# Mutating a nanobody against Ephrin type-B receptor 3

The nanobody studied here covers a patch of strands and adjoining loops on the ligand-binding domain of Ephrin type-B receptor 3 from Xenopus laevis. This surface presents a tyrosine, a glutamine, cysteines and aliphatic side chains, along with arginines in the loops. The binder meets it mainly through CDR3, with some help from CDR2.

Target sequence: EETLMDTKWTTSELAWVAYPDSGWEEVSGYDEASNPIRTYQVCNVRDSNQNNWLRTQFIPRQDVQRVYVELKFTVRDCNSLPNLRGSCKETFNFFYYESDSDSASADSPFWMENPYIKVDTIAPDESFSRRDSGRVNTKIRSFGPISRAGFYLAFQDLGACVSLISVRVFFKKCPRTTA

Starting nanobody: DVQLVESGGGLVQPGGSLRLSCAASGRTSSIKVMGWFRQAPGKEREFIGAISLSGGLTYYAVSEKGRFTISRDNSKNTLYLQMNSLRPEDTAVYYCAALRSNFFSLFEEFYDYWGQGTLVTVSS

Backbone model:
Amino acid sequence: EETLMDTKWTTSELAWVAYPDSGWEEVSGYDEASNPIRTYQVCNVRDSNQNNWLRTQFIPRQDVQRVYVELKFTVRDCNSLPNLRGSCKETFNFFYYESDSDSASADSPFWMENPYIKVDTIAPDESFSRRDSGRVNTKIRSFGPISRAGFYLAFQDLGACVSLISVRVFFKKCPRTTA
Amino acid sequence: DVQLVESGGGLVQPGGSLRLSCAASGRTSSIKVMGWFRQAPGKEREFIGAISLSGGLTYYAVSEKGRFTISRDNSKNTLYLQMNSLRPEDTAVYYCAALRSNFFSLFEEFYDYWGQGTLVTVSS
């Protein structure tokens, strides 16, 4: 494995782009070894009509064709939350967008599937979330083949209470047998 | 289970100071972060700040720049909120909260345990 990007590499602000700005917020935290980390959180569970997007910085492809992404996160069980008045969710969506340059902005591309390509709906392990709503989940997803100069990752919240603790982007080296 | 009990609220004049306490009891070994929230009449509950119990690191809401200080006494399982230069706008019920993960949150929904609150009134 070789890592292209890991949010745990820096203690400075990640400065990802959130839309609308009332959605995802960057929050300081600590991992289990008490190392400082930067997270993104959203929890507008009492409001209706949530469509909160978060986009990483541009990640150069470095000639890889298949990308792996490790997500560490928590999601609060909706039944454990007081005073719910909105539509509460227990998942969030994971997307990518390929580009030949670092040209994305707050207004471009549009914050929606197409041009963003959905990788998967990300959910906690339901048995753990009912017993320990603060438990950290780890999920790995992949996408490809990719061919442009680089890509963005994006996350969409539709009304869950999510802490996105870390994102690690890597590729797998496959040593070639004698050829 | 964890029990949190706030104390130290009361009436104070503008410009005054007050120190709130939060005593934690029960299964406190599971708690990693403690924090303070407040709720003024007719308003949503507002994050003030939090402290990591393992490292003593603090995080404050931007709006509380320099007037409030969070500290703790490990030997007594007690969290403190020192409030200085109090204003009438600080009138609220102040809540102590705790959570079992190391990740600070400004969202009340992430906190696992709550006290009953203590009323602070800032009025001449």
């Amino acid at each position: 494995e070789e890592t292209l990007m890991d949010t745990k590499w820096t203690t400075s602000e990640l400065a990802w782009v959130a839309y609308p700005d009332s959605g995802w917020e960057e929050v300081s935290g600590y991992d289990e070894a008490s190392n400082p980390i930067r997270t993104y959180q959203v929890c507008n569970v009492r409001d209706s009509n949530q469509n909160n997007w978060l986009r990483t910085q541009f990640i150069p492809r470095q000639d890889v064709q298949r990308v792996y992404v490790e997500l560490k996160f928590t999601v609060r069980d909706c039944n454990s939350l007081p005073n719910l008045r909105g539509s509460c969710k227990e998942t969030f969506n994971f997307f990518y967008y390929e580009s030949d340059s670092d040209s994305a902005s707050a207004d471009s591309p549009f914050w929606m599937e197409n041009p963003y390509i959905k990788v998967d709906t990300i959910a906690p392990d339901e048995s753990f979330s009912r017993r320990d709503s603060g438990r950290v989940n780890t999920k790995i997803r992949s996408f490809g083949p990719i061919s442009r100069a680089g890509f963005y990752l994006a996350f969409q919240d539709l009304g869950a209470c999510v802490s996105l603790i870390s994102v690690r982007v890597f590729f797998k080296k496959c040593p070639r047998t004698t050829a | 289970d964890v029990q949190l009990v706030e104390s130290g609220g009361g009436l104070v004049q503008p410009g005054g100071s007050l120190r709130l306490s939060c005593a934690a009891s029960g299964r406190t070994s599971s708690i990693k972060v403690m924090g303070w929230f407040r709720q003024a009449p007719g308003k949503e509950r507002e994050f003030i700040g939090a402290i990591s119990l393992s490292g003593g690191l603090t995080y404050y809401a931007v709006s509380e720049k320099g007037r409030f200080t969070i500290s703790r006494d490990n030997s007594k399982n007690t969290l403190y909120l020192q409030m200085n230069s109090l204003r009438p706008e600080d009138t609220a019920v102040y809540y102590c909260a705790a959570l079992r993960s190391n990740f600070f949150s400004l969202f009340e929904e992430f906190y696992d345990y709550w006290g009953q609150g203590t009323l602070v009134t800032v009025s001449s």

Nothing here is measured in a laboratory: the structures and the effect of every mutation are computed predictions. Residues are numbered sequentially along each chain, without an antibody numbering scheme. Each mutant is built on and compared with the baseline, the best design so far.

## N102G and F104L

In the binder's CDR3, Asn102 and Phe104 both rest against target Tyr30, and the backbone of Phe104 hydrogen-bonds to target Gln41. Under N102G and F104L, predicted binding to the target is worse.

The mutant has no reliable pose from which to read new contacts. Glycine may loosen the loop, and leucine may fit Tyr30 less well than a ring does, but the pair does not separate these effects. The starting design remains the baseline.

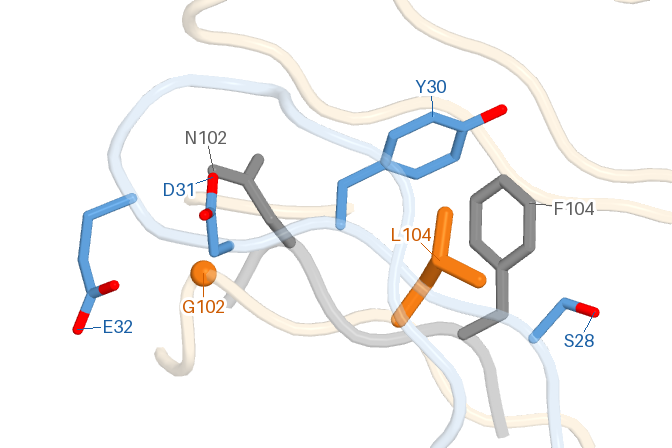
N102G and F104L near target Ser28, Tyr30, Asp31 and Glu32, with old side chains gray, new ones orange and target residues blue. Here and below, any dashes link polar atoms that lie close in one sampled model; only those that persist from model to model count as bonds in the text.

## S101L

Ser101, in CDR3, makes no consistent contact with the target. With S101L introduced, the binder's predicted affinity rises.

Leu101 lies against target Gly134, where the lack of a side chain probably leaves room for a hydrophobic group. Nearby, binder Phe103 gains contact with target Gln41, and binder Asn102 and Phe104 form backbone-to-backbone hydrogen bonds with target Tyr30 and Ser28, respectively. The leucine may therefore help seat the loop along the target strand. S101L joins the baseline.

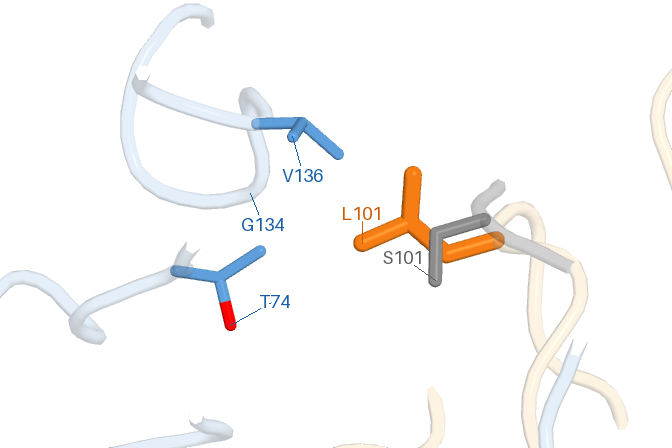
S101L with target Thr74, Gly134 and Val136.

## E109V

Glu109 of CDR3 touches target Cys43 and Leu81, forms a salt bridge with Arg46 and hydrogen-bonds through its backbone to Arg76. Modeling suggests that, upon E109V, the binder loses affinity.

Valine keeps the packing and the backbone bond but cannot pair with Arg46, which is the likely cost. Elsewhere, binder Lys32, Val33 and Ser54 gain contacts while Phe103 and Phe110 give some up. Glu109 stays.

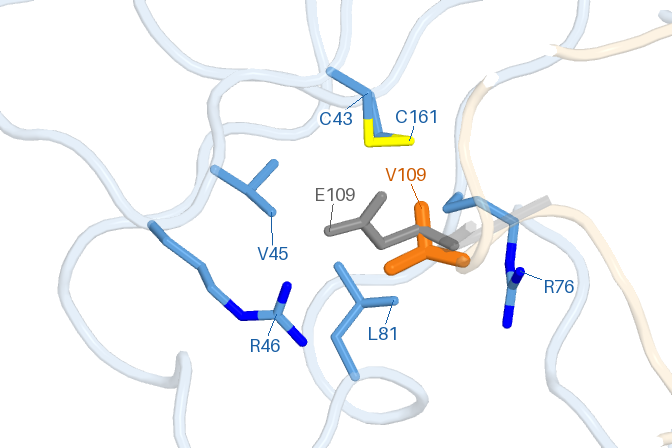
E109V among target Cys43, Arg46, Arg76 and Leu81.

## F107N

The ring of Phe107, in CDR3, lies across target Gln41, Val42 and Cys43. In the modeled complex, the F107N mutant binds far less favorably than the baseline.

No dependable binding arrangement emerges. Asparagine is smaller and more polar, and probably cannot replace the broad nonpolar face that covers this patch. The mutation is dropped.

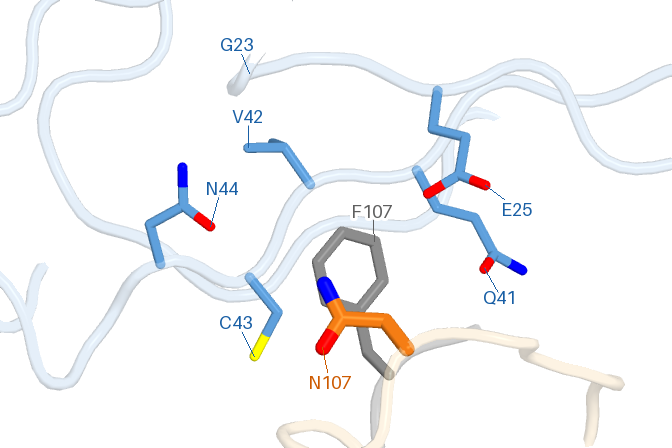
F107N beside target Glu25, Gln41, Val42 and Cys43.

## F107T and F110Q

This mutant replaces the same ring over target Gln41, Val42 and Cys43, together with CDR3's Phe110, which contacts target Arg76, Cys161, Val162 and Ser163 and makes a backbone hydrogen bond to Arg76. Of the baseline and the F107T/F110Q mutant, the better predicted binder is the baseline, by a wide margin.

The mutant cannot be placed on the target with confidence. Exchanging both rings for polar side chains plausibly removes much of the loop's hydrophobic packing, although the share due to each is unknown. Neither mutation is kept.

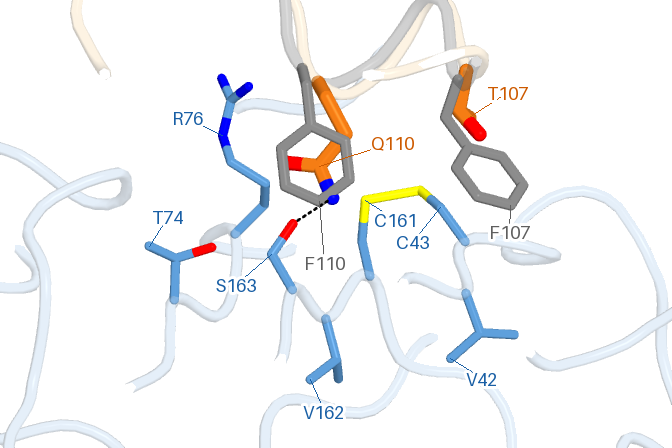
F107T and F110Q with target Val42, Cys43, Arg76, Cys161, Val162 and Ser163.

## E109W

Here a large aromatic replaces binder Glu109, the partner of target Arg46 and neighbor of Cys43 and Leu81. Under E109W, binding is predicted to be worse.

Trp109 retains the packing and the backbone bond to target Arg76, and adds packing against Arg76 and Cys161. Binder Lys32 and Ser54 also reach target Glu32. However, the Arg46 salt bridge disappears, as do other contacts, including the backbone bond between binder Asn102 and target Tyr30. Since valine and tryptophan both fall short, charge seems to matter more here than bulk. The baseline is unchanged.

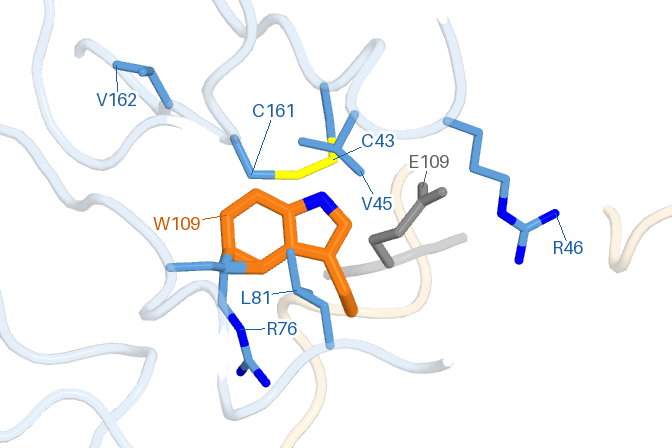
E109W among target Cys43, Arg46, Arg76, Leu81 and Cys161.

## D112W

Asp112 of CDR3 forms a salt bridge with target Arg76 in the starting design, but only grazes it in the current baseline. With D112W introduced, the computed affinity rises.

Trp112 packs against target Arg76 and Ser133. Binder Lys32 and Val33 gain contact with target Tyr30, and binder Ser54 with target Ser34, while Phe110 loses its backbone bond to Arg76. An indole can lie favorably against arginine's flat, charged group, which may be worth more than a loosely engaged carboxylate. D112W is carried forward.

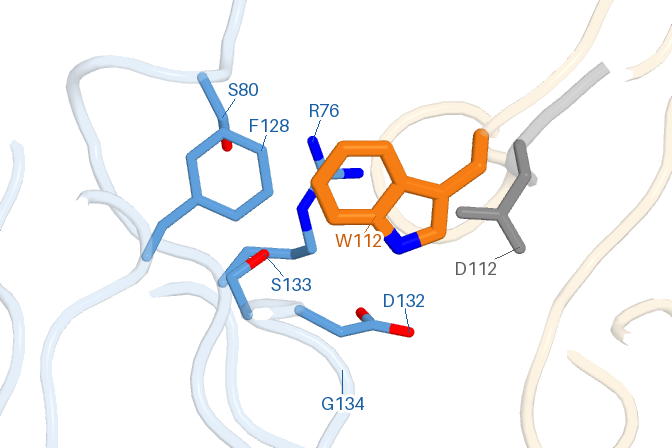
D112W near target Arg76, Asp132 and Ser133.

## F107K

This mutation puts a flexible, positively charged chain where binder Phe107 covers target Gln41, Val42 and Cys43. Modeling suggests that, upon F107K, the binder loses a great deal of affinity.

Its pose is too uncertain to describe. Lysine has length but no flat face, and its charge may be costly to bury here. The baseline keeps Phe107.

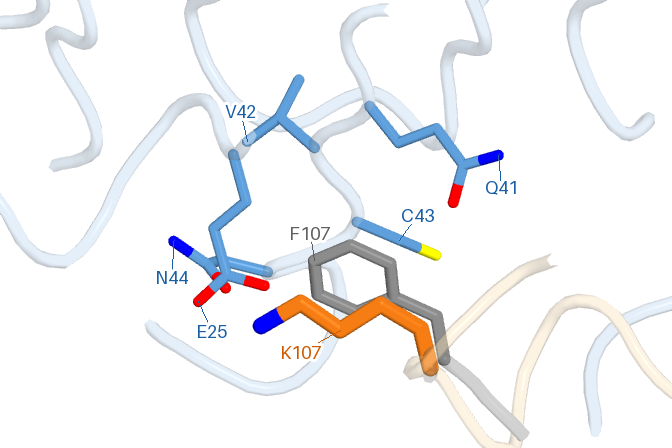
F107K beside target Glu25, Gln41, Val42 and Cys43.

## L106P and F107Y

Leu106 in CDR3 only brushes target Glu25, Val27 and Gln41, while its neighbor Phe107 sits on Gln41, Val42 and Cys43. In the modeled complex, the L106P/F107Y mutant binds more favorably than the baseline.

Pro106 settles against target Val27. Tyr107 preserves the ring's contacts and adds a hydrogen bond to target Glu25. Proline may steady the loop while tyrosine reaches a polar partner at the rim of the patch, but this comparison cannot divide the credit. Both enter the baseline.

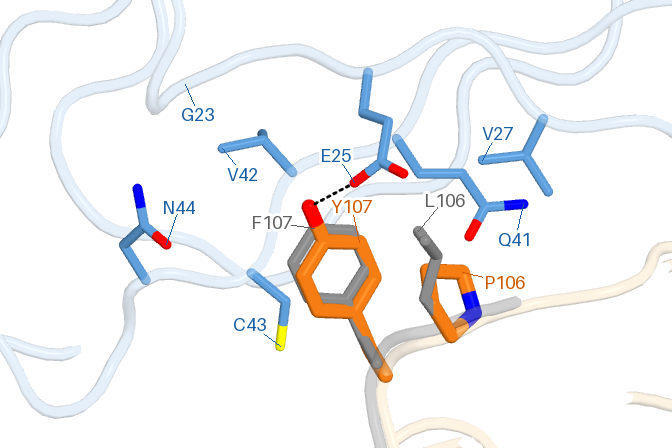
L106P and F107Y with target Glu25, Val27, Gln41, Val42 and Cys43.

## L57D

In CDR2, Leu57 makes only glancing contact with target Tyr30, Ser34 and Pro36. Of the baseline and the L57D mutant, the better predicted binder is the mutant, though only slightly.

Asp57 hydrogen-bonds to target Tyr30, and binder Glu109 gains contact with target Val45. The contacts that binder Lys32, Val33 and Ser54 acquired with D112W are lost, a trade that may explain why the benefit is small. L57D is kept.

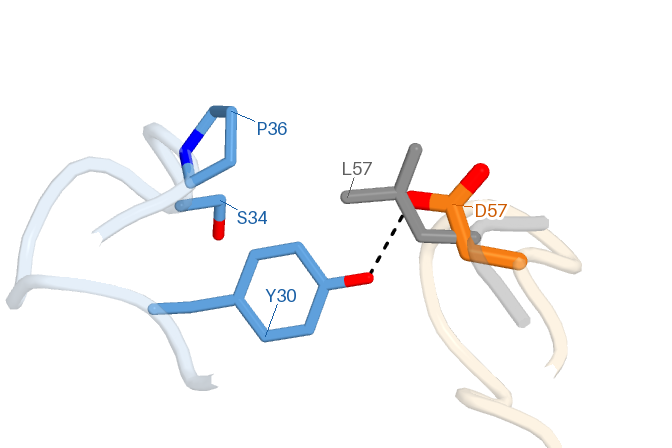
L57D near target Tyr30, Ser34 and Pro36.

## F104S and P106L

Binder Phe104 lies against target Ser28 and Tyr30, with backbone hydrogen bonds to Ser28 and Gln41, and binder Pro106 rests on target Val27. Under F104S and P106L, predicted binding is far worse.

No trustworthy pose results. The loss of the ring, of proline's rigidity or of both could be responsible. The baseline stands.

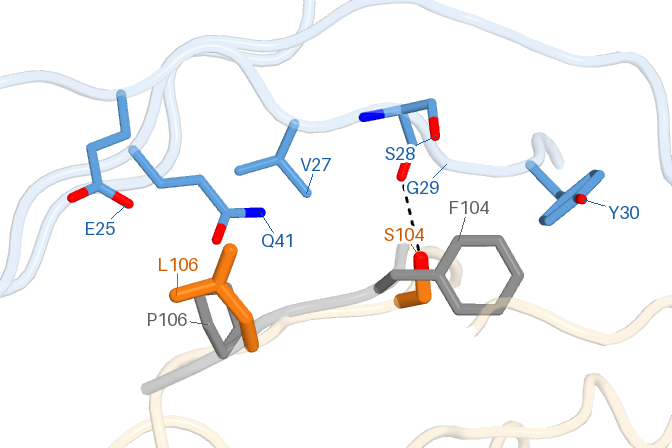
F104S and P106L with target Glu25, Val27, Ser28, Tyr30 and Gln41.

## F104S

This mutant keeps Pro106 and changes only binder Phe104, whose ring meets target Ser28 and Tyr30. With F104S introduced, the expected affinity falls sharply.

Again the binder's placement is uncertain, so F104S is enough by itself to upset the modeled complex. Serine could in principle make the same backbone bonds, which suggests that side-chain packing holds this segment in position. Phe104 stays.

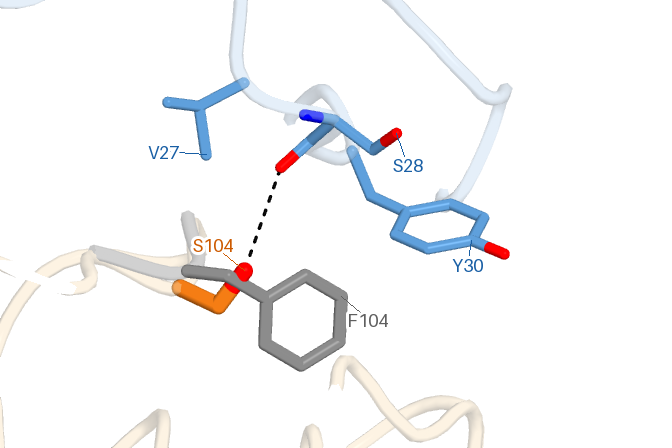
F104S beside target Val27, Ser28 and Tyr30.

## P106L

Binder Pro106, which contacts target Val27, reverts to leucine while Tyr107 remains. Modeling suggests that, upon P106L, the binder loses affinity.

Leu106 merely skims target Glu25, Val27 and Gln41. Binder Tyr107 exchanges its hydrogen bond to target Glu25 for one to the backbone of Gly23, and binder Phe103 loses contact with target Thr74 and Ile165. Proline thus contributes in its own right in this background, probably by shaping the loop for its neighbors, and it is retained.

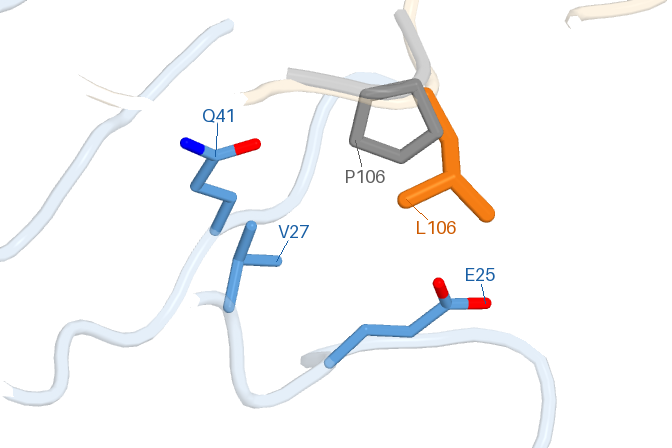
P106L near target Glu25, Val27 and Gln41.

## Y107K

Binder Tyr107 covers target Gln41, Val42 and Cys43 and hydrogen-bonds to Glu25. Of the baseline and the Y107K mutant, the baseline is predicted to be much the better binder.

Lys107 still touches Val42 and Cys43, but loses Gln41 and forms no salt bridge with Glu25. Binder Phe104 also loses its packing on target Tyr30, and new contacts between binder Arg100 and target Asp132 evidently do not compensate. As with F107N and F107K, the missing ring is the likely cause. Tyr107 stays.

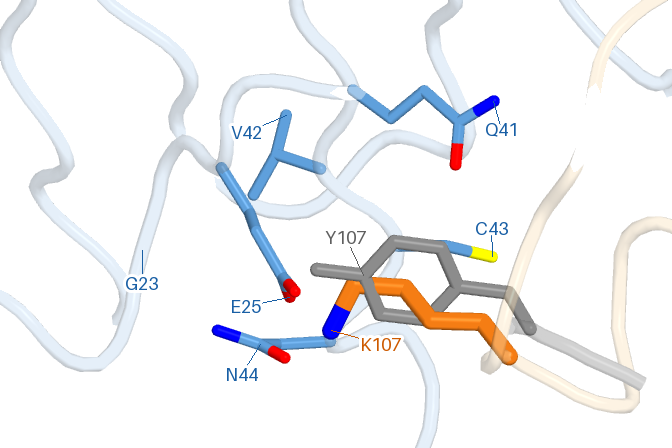
Y107K beside target Glu25, Gln41, Val42 and Cys43.

## The resulting design

The best design carries L57D, S101L, L106P, F107Y and D112W. It is predicted to bind far better than the starting nanobody, with moderate confidence in its modeled interface.

Final nanobody: DVQLVESGGGLVQPGGSLRLSCAASGRTSSIKVMGWFRQAPGKEREFIGAISLSGGDTYYAVSEKGRFTISRDNSKNTLYLQMNSLRPEDTAVYYCAALRLNFFSPYEEFYWYWGQGTLVTVSS

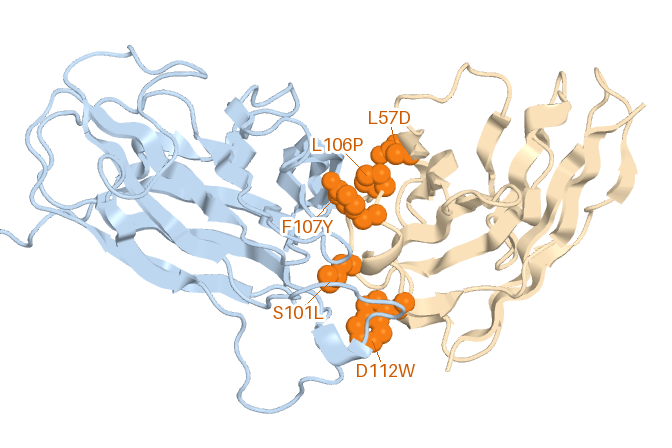
The whole final complex, with the target pale blue, the binder pale orange and side chains that differ from the start as orange spheres.

## What this target wants from a binder

The predictions favor an interface carried by CDR3, with its backbone paired to target Ser28 and Tyr30 and aromatic rings at binder positions 104 and 107. Binder Phe103 and Phe110 also pack broadly, though neither is tested alone. Around this core, the models prefer leucine at 101 against target Gly134, proline at 106 against target Val27 and, slightly, aspartate at 57 bonding to target Tyr30.

The target's arginines appear to suit different partners: Arg46 pairs with the negative charge of binder Glu109, whereas Arg76 accommodates the ring of binder Trp112. The predictions argue against shrinking binder position 104 to serine, restoring leucine at 106, replacing the ring at 107 with a small polar or positively charged side chain, and trading the charge at 109 for hydrophobic packing.